Designing a minibinder against bacterial cytochrome c4

The target is bacterial cytochrome c4: MKQTLFLAVFASVLVTASPAWSADEAKTDANADTKVKQLVKKQCGGCHGDDGNSVKPTVPKLAGQHADYLYKQLRNFKATDGKPAGPSNPMYPTPSDLVYIASPEGKLPERTNPLYFVVMNGMVKDLTDADMKAVAVYFSEQTRKSADSVTKSGEGFEAAQRLYRVGDAVRHVPSCAGCHGPTGDGLPAQFPRLSGQLANYTLKQLKNFRAGYRTNDPNRMMRDITYRLTEEEIEALSDYIAGLR

The starting binder is: SILEVLTRKNVIKVLENLVEESKKYPDKYVLFTSKPYLDYFQNKTNEEYRELVYSHKVEFKDFLKELRDMAKELKQQDIVDTVEDFIEDLESL

Structure prediction before any mutation:
């Protein structure tokens, strides 16, 4: 009887200690959550939506995107001419940056083509590293509202589905699903979520990779893939991807 | 060829007008899109601007289409007409 009472009292003490500790964490989390929500509303939401569910065709949905991917993009928009991290560029390499640095390019990745990224280059200019991390986490936790429904039939759609799921061994095009998953959920760090993204945004990015206007893909992976695709295939893939769940 | 209307000064003026009209007819998208472009071109020299136009014609045409779309969103027909003249001037290259 005494040992059972001591175990019950010990368990009760742990439970009571947890509520007080949880209240302090909840207050701290509430203050941090309020801060990032204000930043998003002030700086991001006018284009991307306050919850990251953009309705502008060329402005990406950010809701439910992997936090490490979002953070990487924000850093790459802020990079200056591929200069390494240092006093004038205080960003440290991520693991995916190290892969890029080890490649023949030998520098930090950037997303700074003169005209195509001017808006996001301007918007991230004054964000601190802590701001970029907080925003990336915030949007990653939002629920994605899927893009517009697209026609799920016809020869172009079926060809895009085969290309997405199987690739093309003759042209050395790997399956998109091999990296981005069969439902386009992606993988943290390197492979963004594609499912439910706005078709025009996806189209623009695939074209930018193919043309070499977007160059922040490790080991040139997306540039090499998109180089082998036709314009018609890129258009059909963009529509197919928008419908993925 | 010499750009008659698609000058740095005239592009900046259109962007200034879009920024001002986006405040009167509140439009966060137009404001947050036009303001970074305004800052970008204000920090260019005329020589850098000309190099950008001649070396990046495809990108510049896409930018002008975006300006036109913002002007249409704000129902600023005079700005739409000005940007159409810019597109025509660009296409003469």
């Amino acid at each position: 009887m005494k040992q059972t009472l001591f175990l019950a009292v010990f368990a009760s003490v742990l439970v009571t200690a947890s509520p007080a500790w949880s209240a302090d964490e909840a207050k701290t989390d509430a203050n941090a959550d309020t801060k990032v929500k204000q930043l998003v509303k002030k700086q991001c939401g006018g284009c991307h939506g306050d919850d990251g569910n953009s309705v502008k065709p060329t402005v990406p949905k950010l809701a439910g995107q992997h936090a490490d991917y979002l953070y990487k993009q924000l850093r790459n928009f802020k990079a200056t001419d591929g200069k390494p991290a240092g006093p004038s560029n205080p960003m440290y390499p991520t693991p995916s940056d190290l892969v890029y640095i080890a490649s023949p390019e030998g520098k930090l990745p950037e997303r700074t083509n003169p005209l195509y990224f001017v808006v996001m280059n301007g918007m991230v200019k004054d964000l601190t590293d802590a701001d970029m991390k907080a925003v990336a986490v915030y949007f990653s936790e939002q629920t994605r509202k899927s893009a517009d429904s697209v026609t799920k039939s016809g020869e172009g759609f079926e060809a895009a589905q085969r290309l997405y799921r199987v690739g093309d061994a003759v042209r050395h095009v790997p399956s998109c699903a091999g990296c981005h998953g069969p439902t386009g959920d992606g993988l943290p760090a390197q492979f963004p979520r594609l499912s439910g993204q706005l078709a025009n945004y996806t189209l623009k990015q695939l074209k930018n990779f193919r043309a070499g206007y977007r160059t922040n893909d490790p080991n040139r992976m997306m540039r090499d893939i998109t180089y082998r695709l036709t314009e018609e295939e890129i258009e059909a893939l963009s529509d197919y991807i928008a419908g993925l769940r | 060829s010499i750009l008659e209307v698609l000058t740095r000064k005239n592009v900046i003026k259109v962007l200034e007008n879009l920024v001002e009209e986006s405040k009167k007819y509140p439009d966060k998208y137009v404001l947050f899109t036009s303001k970074p472009y305004l800052d970008y071109f204000q920090n260019k020299t005329n020589e850098e601007y000309r190099e950008l136009v001649y070396s990046h014609k495809v990108e510049f045409k896409d930018f002008l289409k975006e300006l036109r779309d913002m002007a249409k969103e704000l129902k600023q027909q005079d700005i739409v007409d000005t940007v159409e003249d810019f597109i025509e001037d660009l296409e003469s290259l």

All structures and outcomes described here are computed predictions, not measurements, and real binding may differ.

What does Y29N+E59N, in the binder's second and fourth helices, do to the starting design?

It brings a large predicted loss and is dropped. Binder Y29 originally rests against target C47 and K56, and binder E59 against target L115, Y116 and Y213. The shorter asparagines may cover these surfaces poorly, but the variant cannot be placed reliably, and neither substitution can be blamed alone.

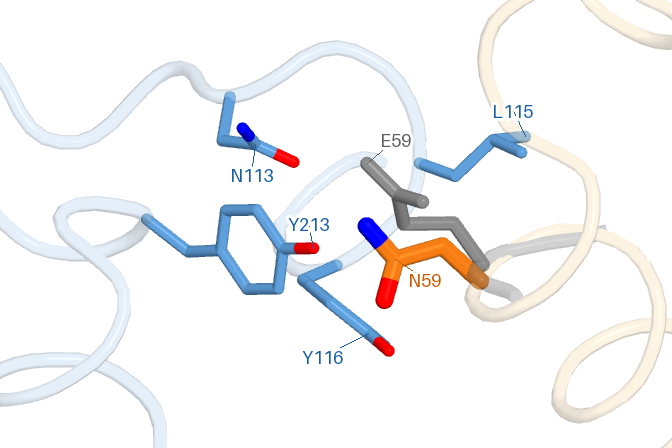
E59N is overlaid on the earlier pose, with the old side chain gray, the new one orange, and target N113, L115, Y116 and Y213 blue. In every panel, a dashed line is a polar contact in that particular model; the text goes by what most predictions agree on, which may be fewer bonds.

How does Y37E+D62F, in the same two helices, fare?

It ranks far below the start, with no dependable pose. Binder Y37 had covered target V118 and V119, while binder D62 had a hydrogen bond to target Y116 and a salt bridge to K204. Putting charge beside the valines could be costly, as could removing the aspartate's polar bonds.

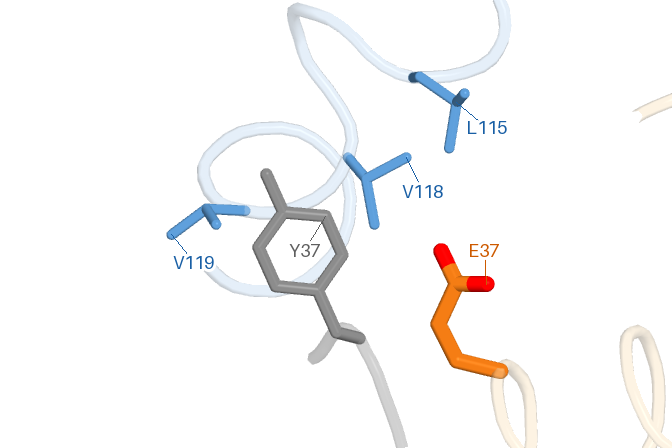
Y37E is laid onto the earlier pose beside target L115, V118 and V119.

What follows from E59F+F60Y, at neighboring positions in helix 4?

The pair is predicted to weaken binding greatly and is not kept. Both original binder residues touch target L115. Added bulk might crowd that leucine, though the variant's placement is too uncertain to tell.

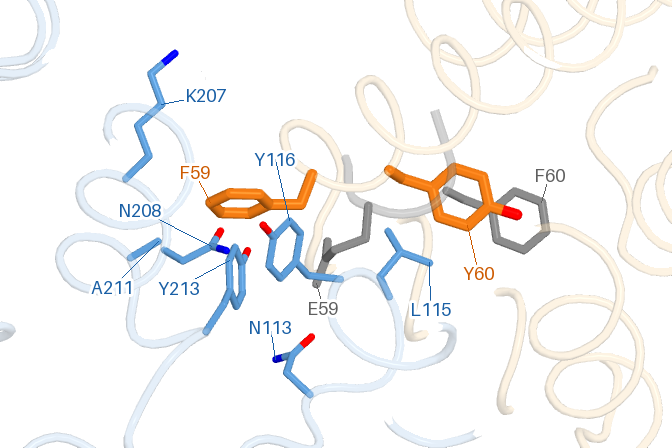
E59F+F60Y is shown with target residues including N113, L115, Y116 and Y213.

Where does Y29N+L52Y, in helices 2 and 3, rank?

Far lower than the start, again without a trustworthy pose. The binder gives up the ring that meets target C47 and K56, and its leucine against target L115 becomes larger and more polar. Either change could be responsible.

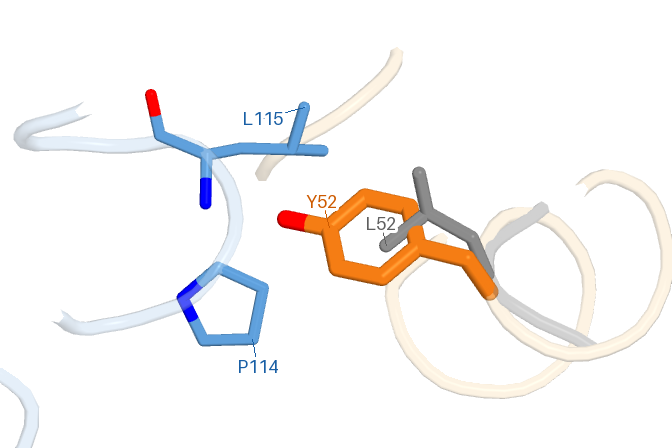
L52Y is superimposed on the earlier pose near target P114 and L115.

What is the effect of Y29H+E73D, in helices 2 and 4?

The predicted effect is strongly negative. Binder H29 still meets target C47 and K56, but D73 lacks the salt bridge that E73 made to that lysine, plausibly because aspartate is shorter. Binder K28 also leaves target G46. The round does not separate the two substitutions.

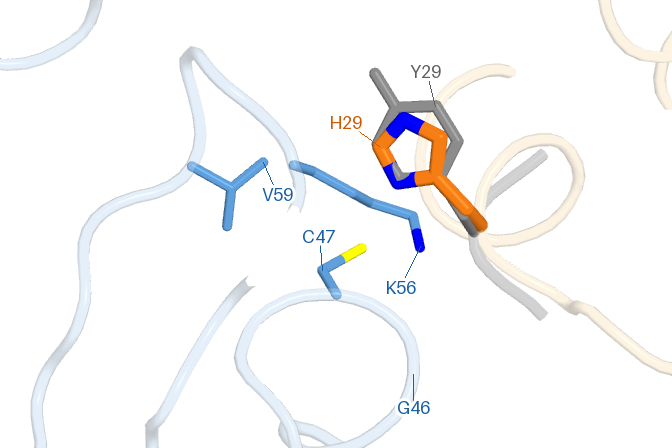
Y29H appears with target G46, C47, K56 and V59.

How does the binder respond to H56F, in the loop before helix 4?

It is expected to be a weaker binder, so the start remains the best design so far. Binder H56 only grazes target P114, whereas phenylalanine lies against R111, T112 and P114. Other contacts form too, but binder D62 loses its hydrogen bond and packing with target Y116, and binder K28 leaves target G46. Those losses may outweigh the added contact.

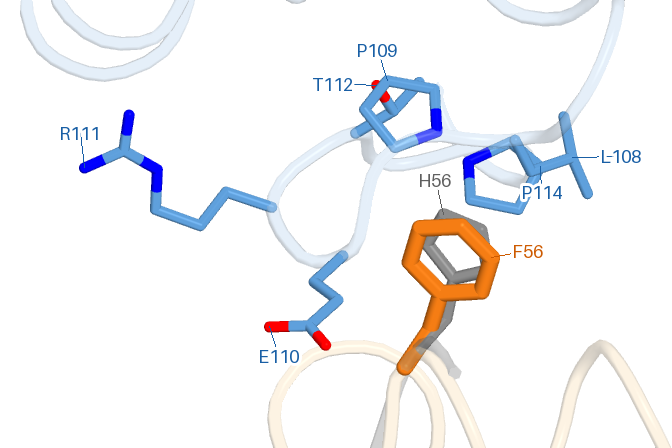
H56F is shown near target R111, T112 and P114, with the old binder laid onto the new pose.

What does P36V, in helix 2, do?

It gives a predicted gain and is carried forward. Proline touches only target V119, while valine reaches V118, V119 and M123, so it probably fills this hydrophobic patch better. Elsewhere, binder D27 and D39 form salt bridges with target K56 and K125, respectively, and binder Y29 reaches target V59.

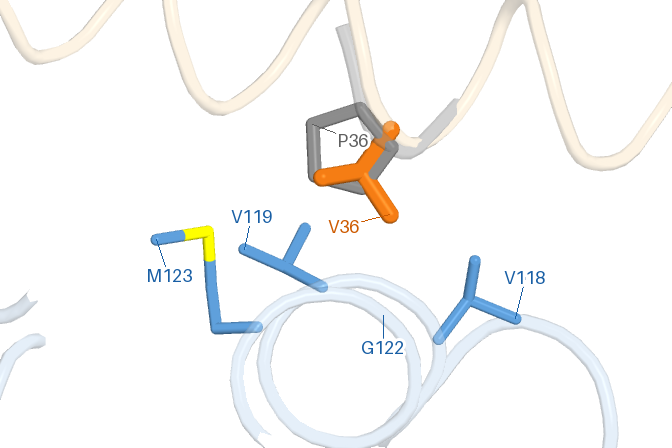
P36V is drawn with target V118, V119, G122 and M123.

What happens when E59M+E88K, in helices 4 and 5, is added?

The pair is predicted to strengthen binding and joins P36V in the best design so far. Methionine gives up the hydrogen bond that glutamate now makes to target N113, keeps L115, Y116 and Y213, and adds P114, which binder L52 also reaches. A flexible, nonpolar chain plausibly suits this surface. Binder position 88 has no lasting target contact before or after, making M59 the likelier cause, though it is not tested alone.

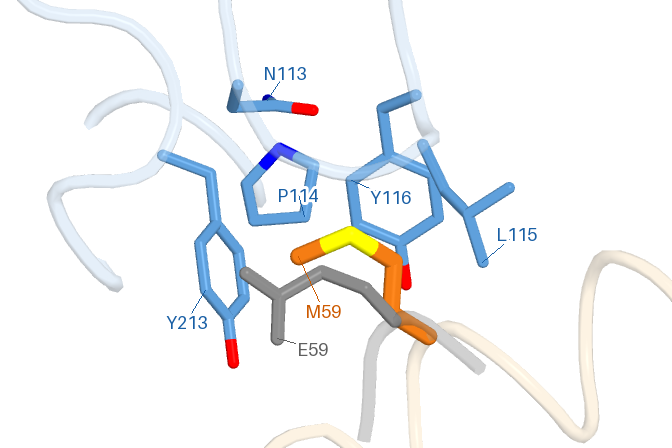
E59M is shown among target N113, P114, L115, Y116 and Y213.

How does Y37L+F60Y, in helices 2 and 4, compare with that design?

It ranks far lower. Binder L37 keeps target V119 but loses V118, as does binder V36, while binder Y60 still meets target L115. Poorer coverage of the target's valines is one possible cause, but the new hydroxyl at position 60 may also matter.

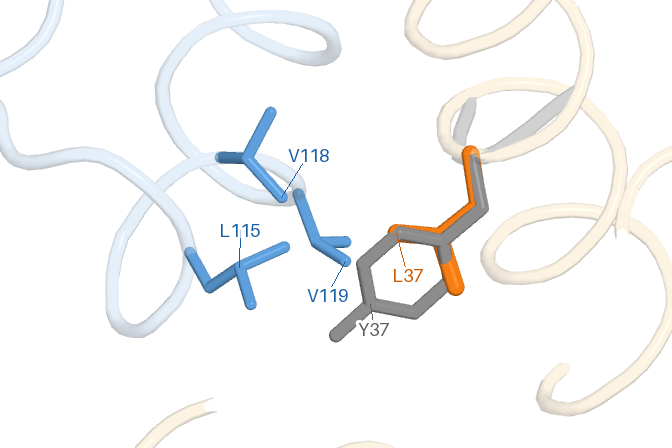
Y37L, from the paired substitution, appears beside target L115, V118 and V119.

And what does Y37L do by itself?

It is enough for a large predicted loss, so tyrosine stays. Here leucine touches both target V118 and V119, and binder Y40 and F41 gain target L115, but binder V36 loses target V118 and M123. The tyrosine may help seat this stretch of helix against the patch.

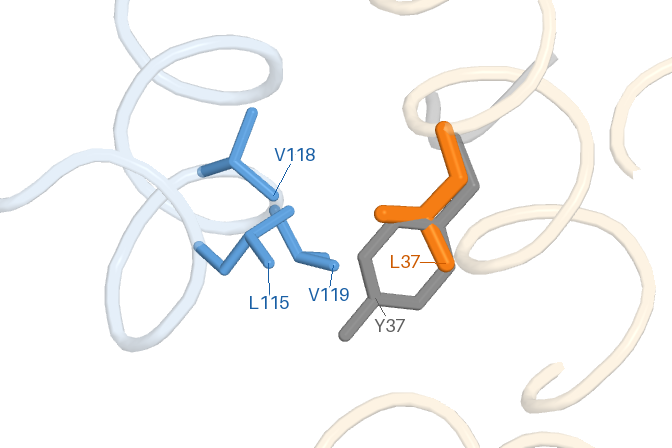
Y37L alone is drawn with target L115, V118 and V119.

What comes of D39E, in helix 2?

Predicted binding is essentially unchanged, and D39 is retained. In the best design so far, this aspartate only brushes target K125, while the longer glutamate forms a salt bridge with it. Binder M59 also gains target N113. Competition from water may limit what the bridge is worth.

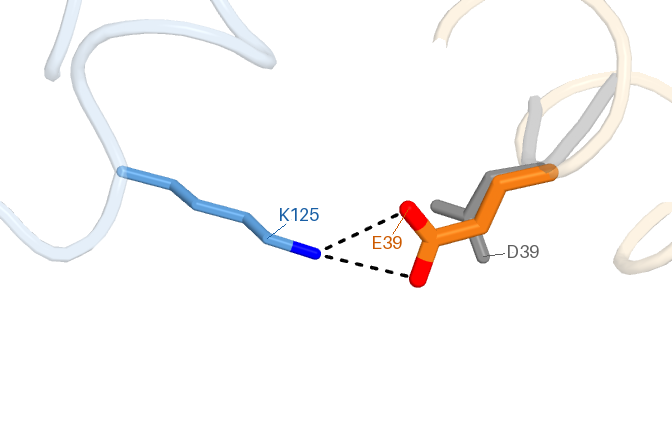
D39E is shown next to target K125.

How does Y37F+M59E, in helices 2 and 4, turn out?

The variant is expected to be a much weaker binder and is set aside. Binder F37 still covers target V118 and V119. The restored glutamate regains its hydrogen bond to target N113 but loses P114. This fits a preference for methionine at binder position 59, although removing the Y37 hydroxyl could contribute.

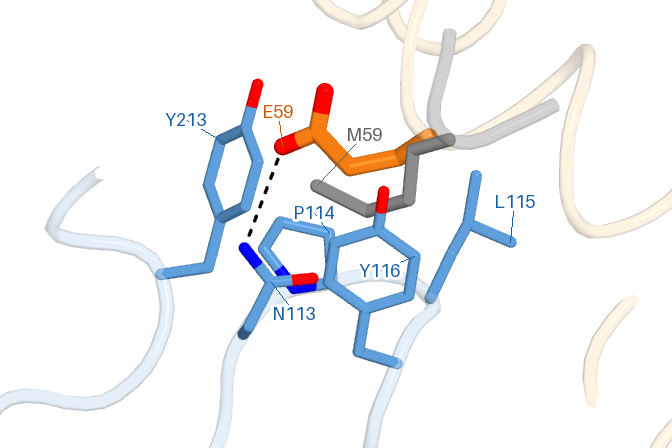
M59E appears with target N113, P114, L115, Y116 and Y213.

What is the result of D27L, in the loop before helix 2?

Its predicted effect is negative, so aspartate stays. Binder D27 forms a salt bridge with target K56, whereas leucine finds no stable partner. With no other contact changing, the lost charge pairing is the likely explanation.

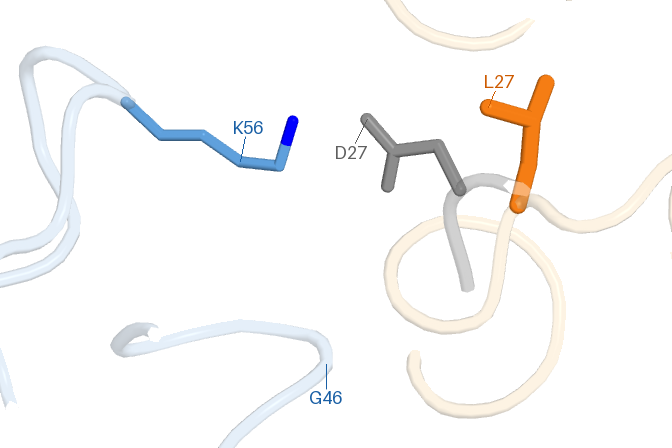
D27L is drawn near target G46 and K56.

Where does K28N+V36W, both in helix 2, leave the design?

It ranks about level and is not adopted. Binder K28 scarcely meets target G46, while N28 hydrogen-bonds to the backbone of target K42. Tryptophan keeps target M123 but trades V118 and V119 for G122 and K125. Binder Y37, Y40 and F41 gain target L115, while the losses include binder D27's bridge to target K56. These changes may offset one another.

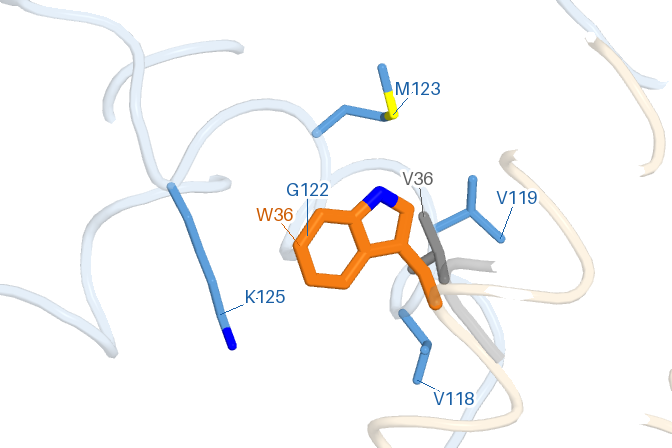
V36W is shown with target V118, V119, G122, M123 and K125.

What does L52F, in helix 3, bring?

A large predicted loss, so leucine is retained. Both side chains touch target P114 and L115, but the surroundings shift. Binder Y40 loses its hydrogen bond to the target P114 backbone, binder H56 leaves that proline, and binder V36 leaves target V118. The larger ring may displace its neighbors, even though binder Y40 and F41 gain target L115.

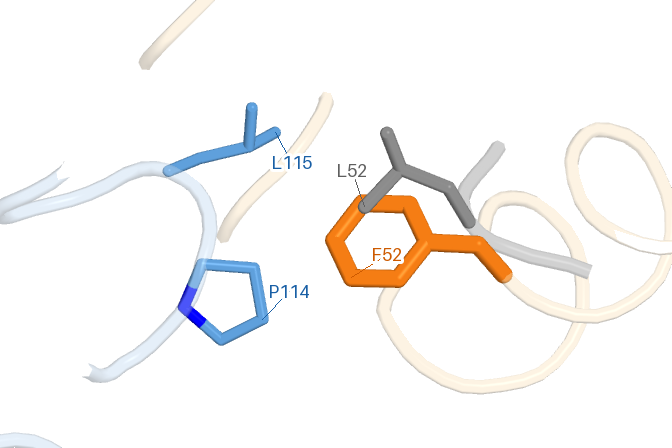
L52F appears beside target P114 and L115.

How does L52V+M59Y, in helices 3 and 4, perform?

It is predicted to weaken binding sharply and is discarded. Valine keeps target L115, and tyrosine keeps L115, Y116 and Y213, but both lose P114. Binder Y40's hydrogen bond to that proline's backbone also disappears. Valine may be too short or tyrosine too rigid, and their shares are unknown.

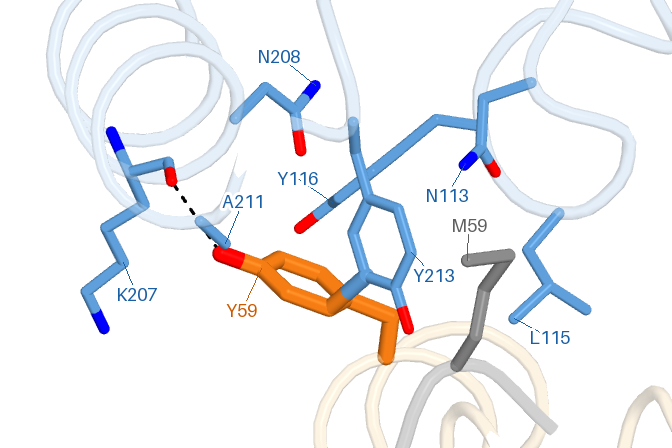
M59Y is drawn with target residues including N113, L115, Y116 and Y213.

The best design overall carries P36V+E59M+E88K, ranks far above the start and has a confidently predicted interface: SILEVLTRKNVIKVLENLVEESKKYPDKYVLFTSKVYLDYFQNKTNEEYRELVYSHKVMFKDFLKELRDMAKELKQQDIVDTVEDFIKDLESL

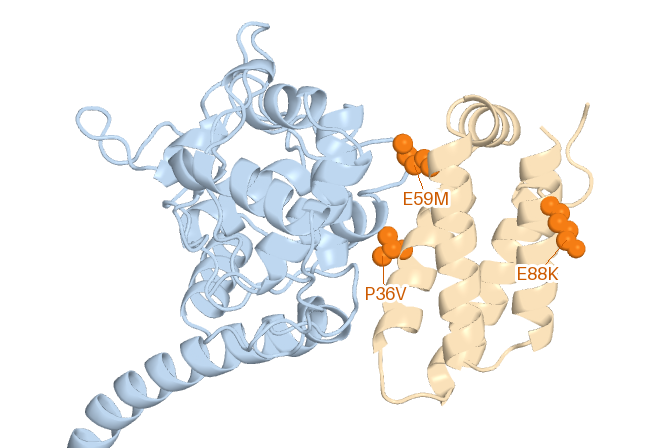
The whole final complex shows the target in pale blue and the binder in pale orange, with side chains that differ from the start as orange spheres.

The predictions favor a closely fitted, mostly nonpolar surface over target P114, L115, Y116, V118, V119 and M123. On the binder, that means tyrosine at 37 and valine rather than proline at 36, where tryptophan is also tolerated alongside K28N. It also means leucine at 52 and probably methionine at 59, both reaching target P114 and L115. Binder Y40, H56, F60 and F63 complete this surface.

Around it, the predictions favor acidic binder residues facing target lysines: D27 and E73 at K56, and D62 at K204, although only D27 is tested alone. Binder Y29 adds a ring against target C47, K56 and V59, and every pair that replaces it ranks far lower. The binder changes to avoid are leucine at 27 or 37, phenylalanine at 52 or 56 and, less certainly, aromatic rings at 59, since contact gained at one position can come with losses elsewhere.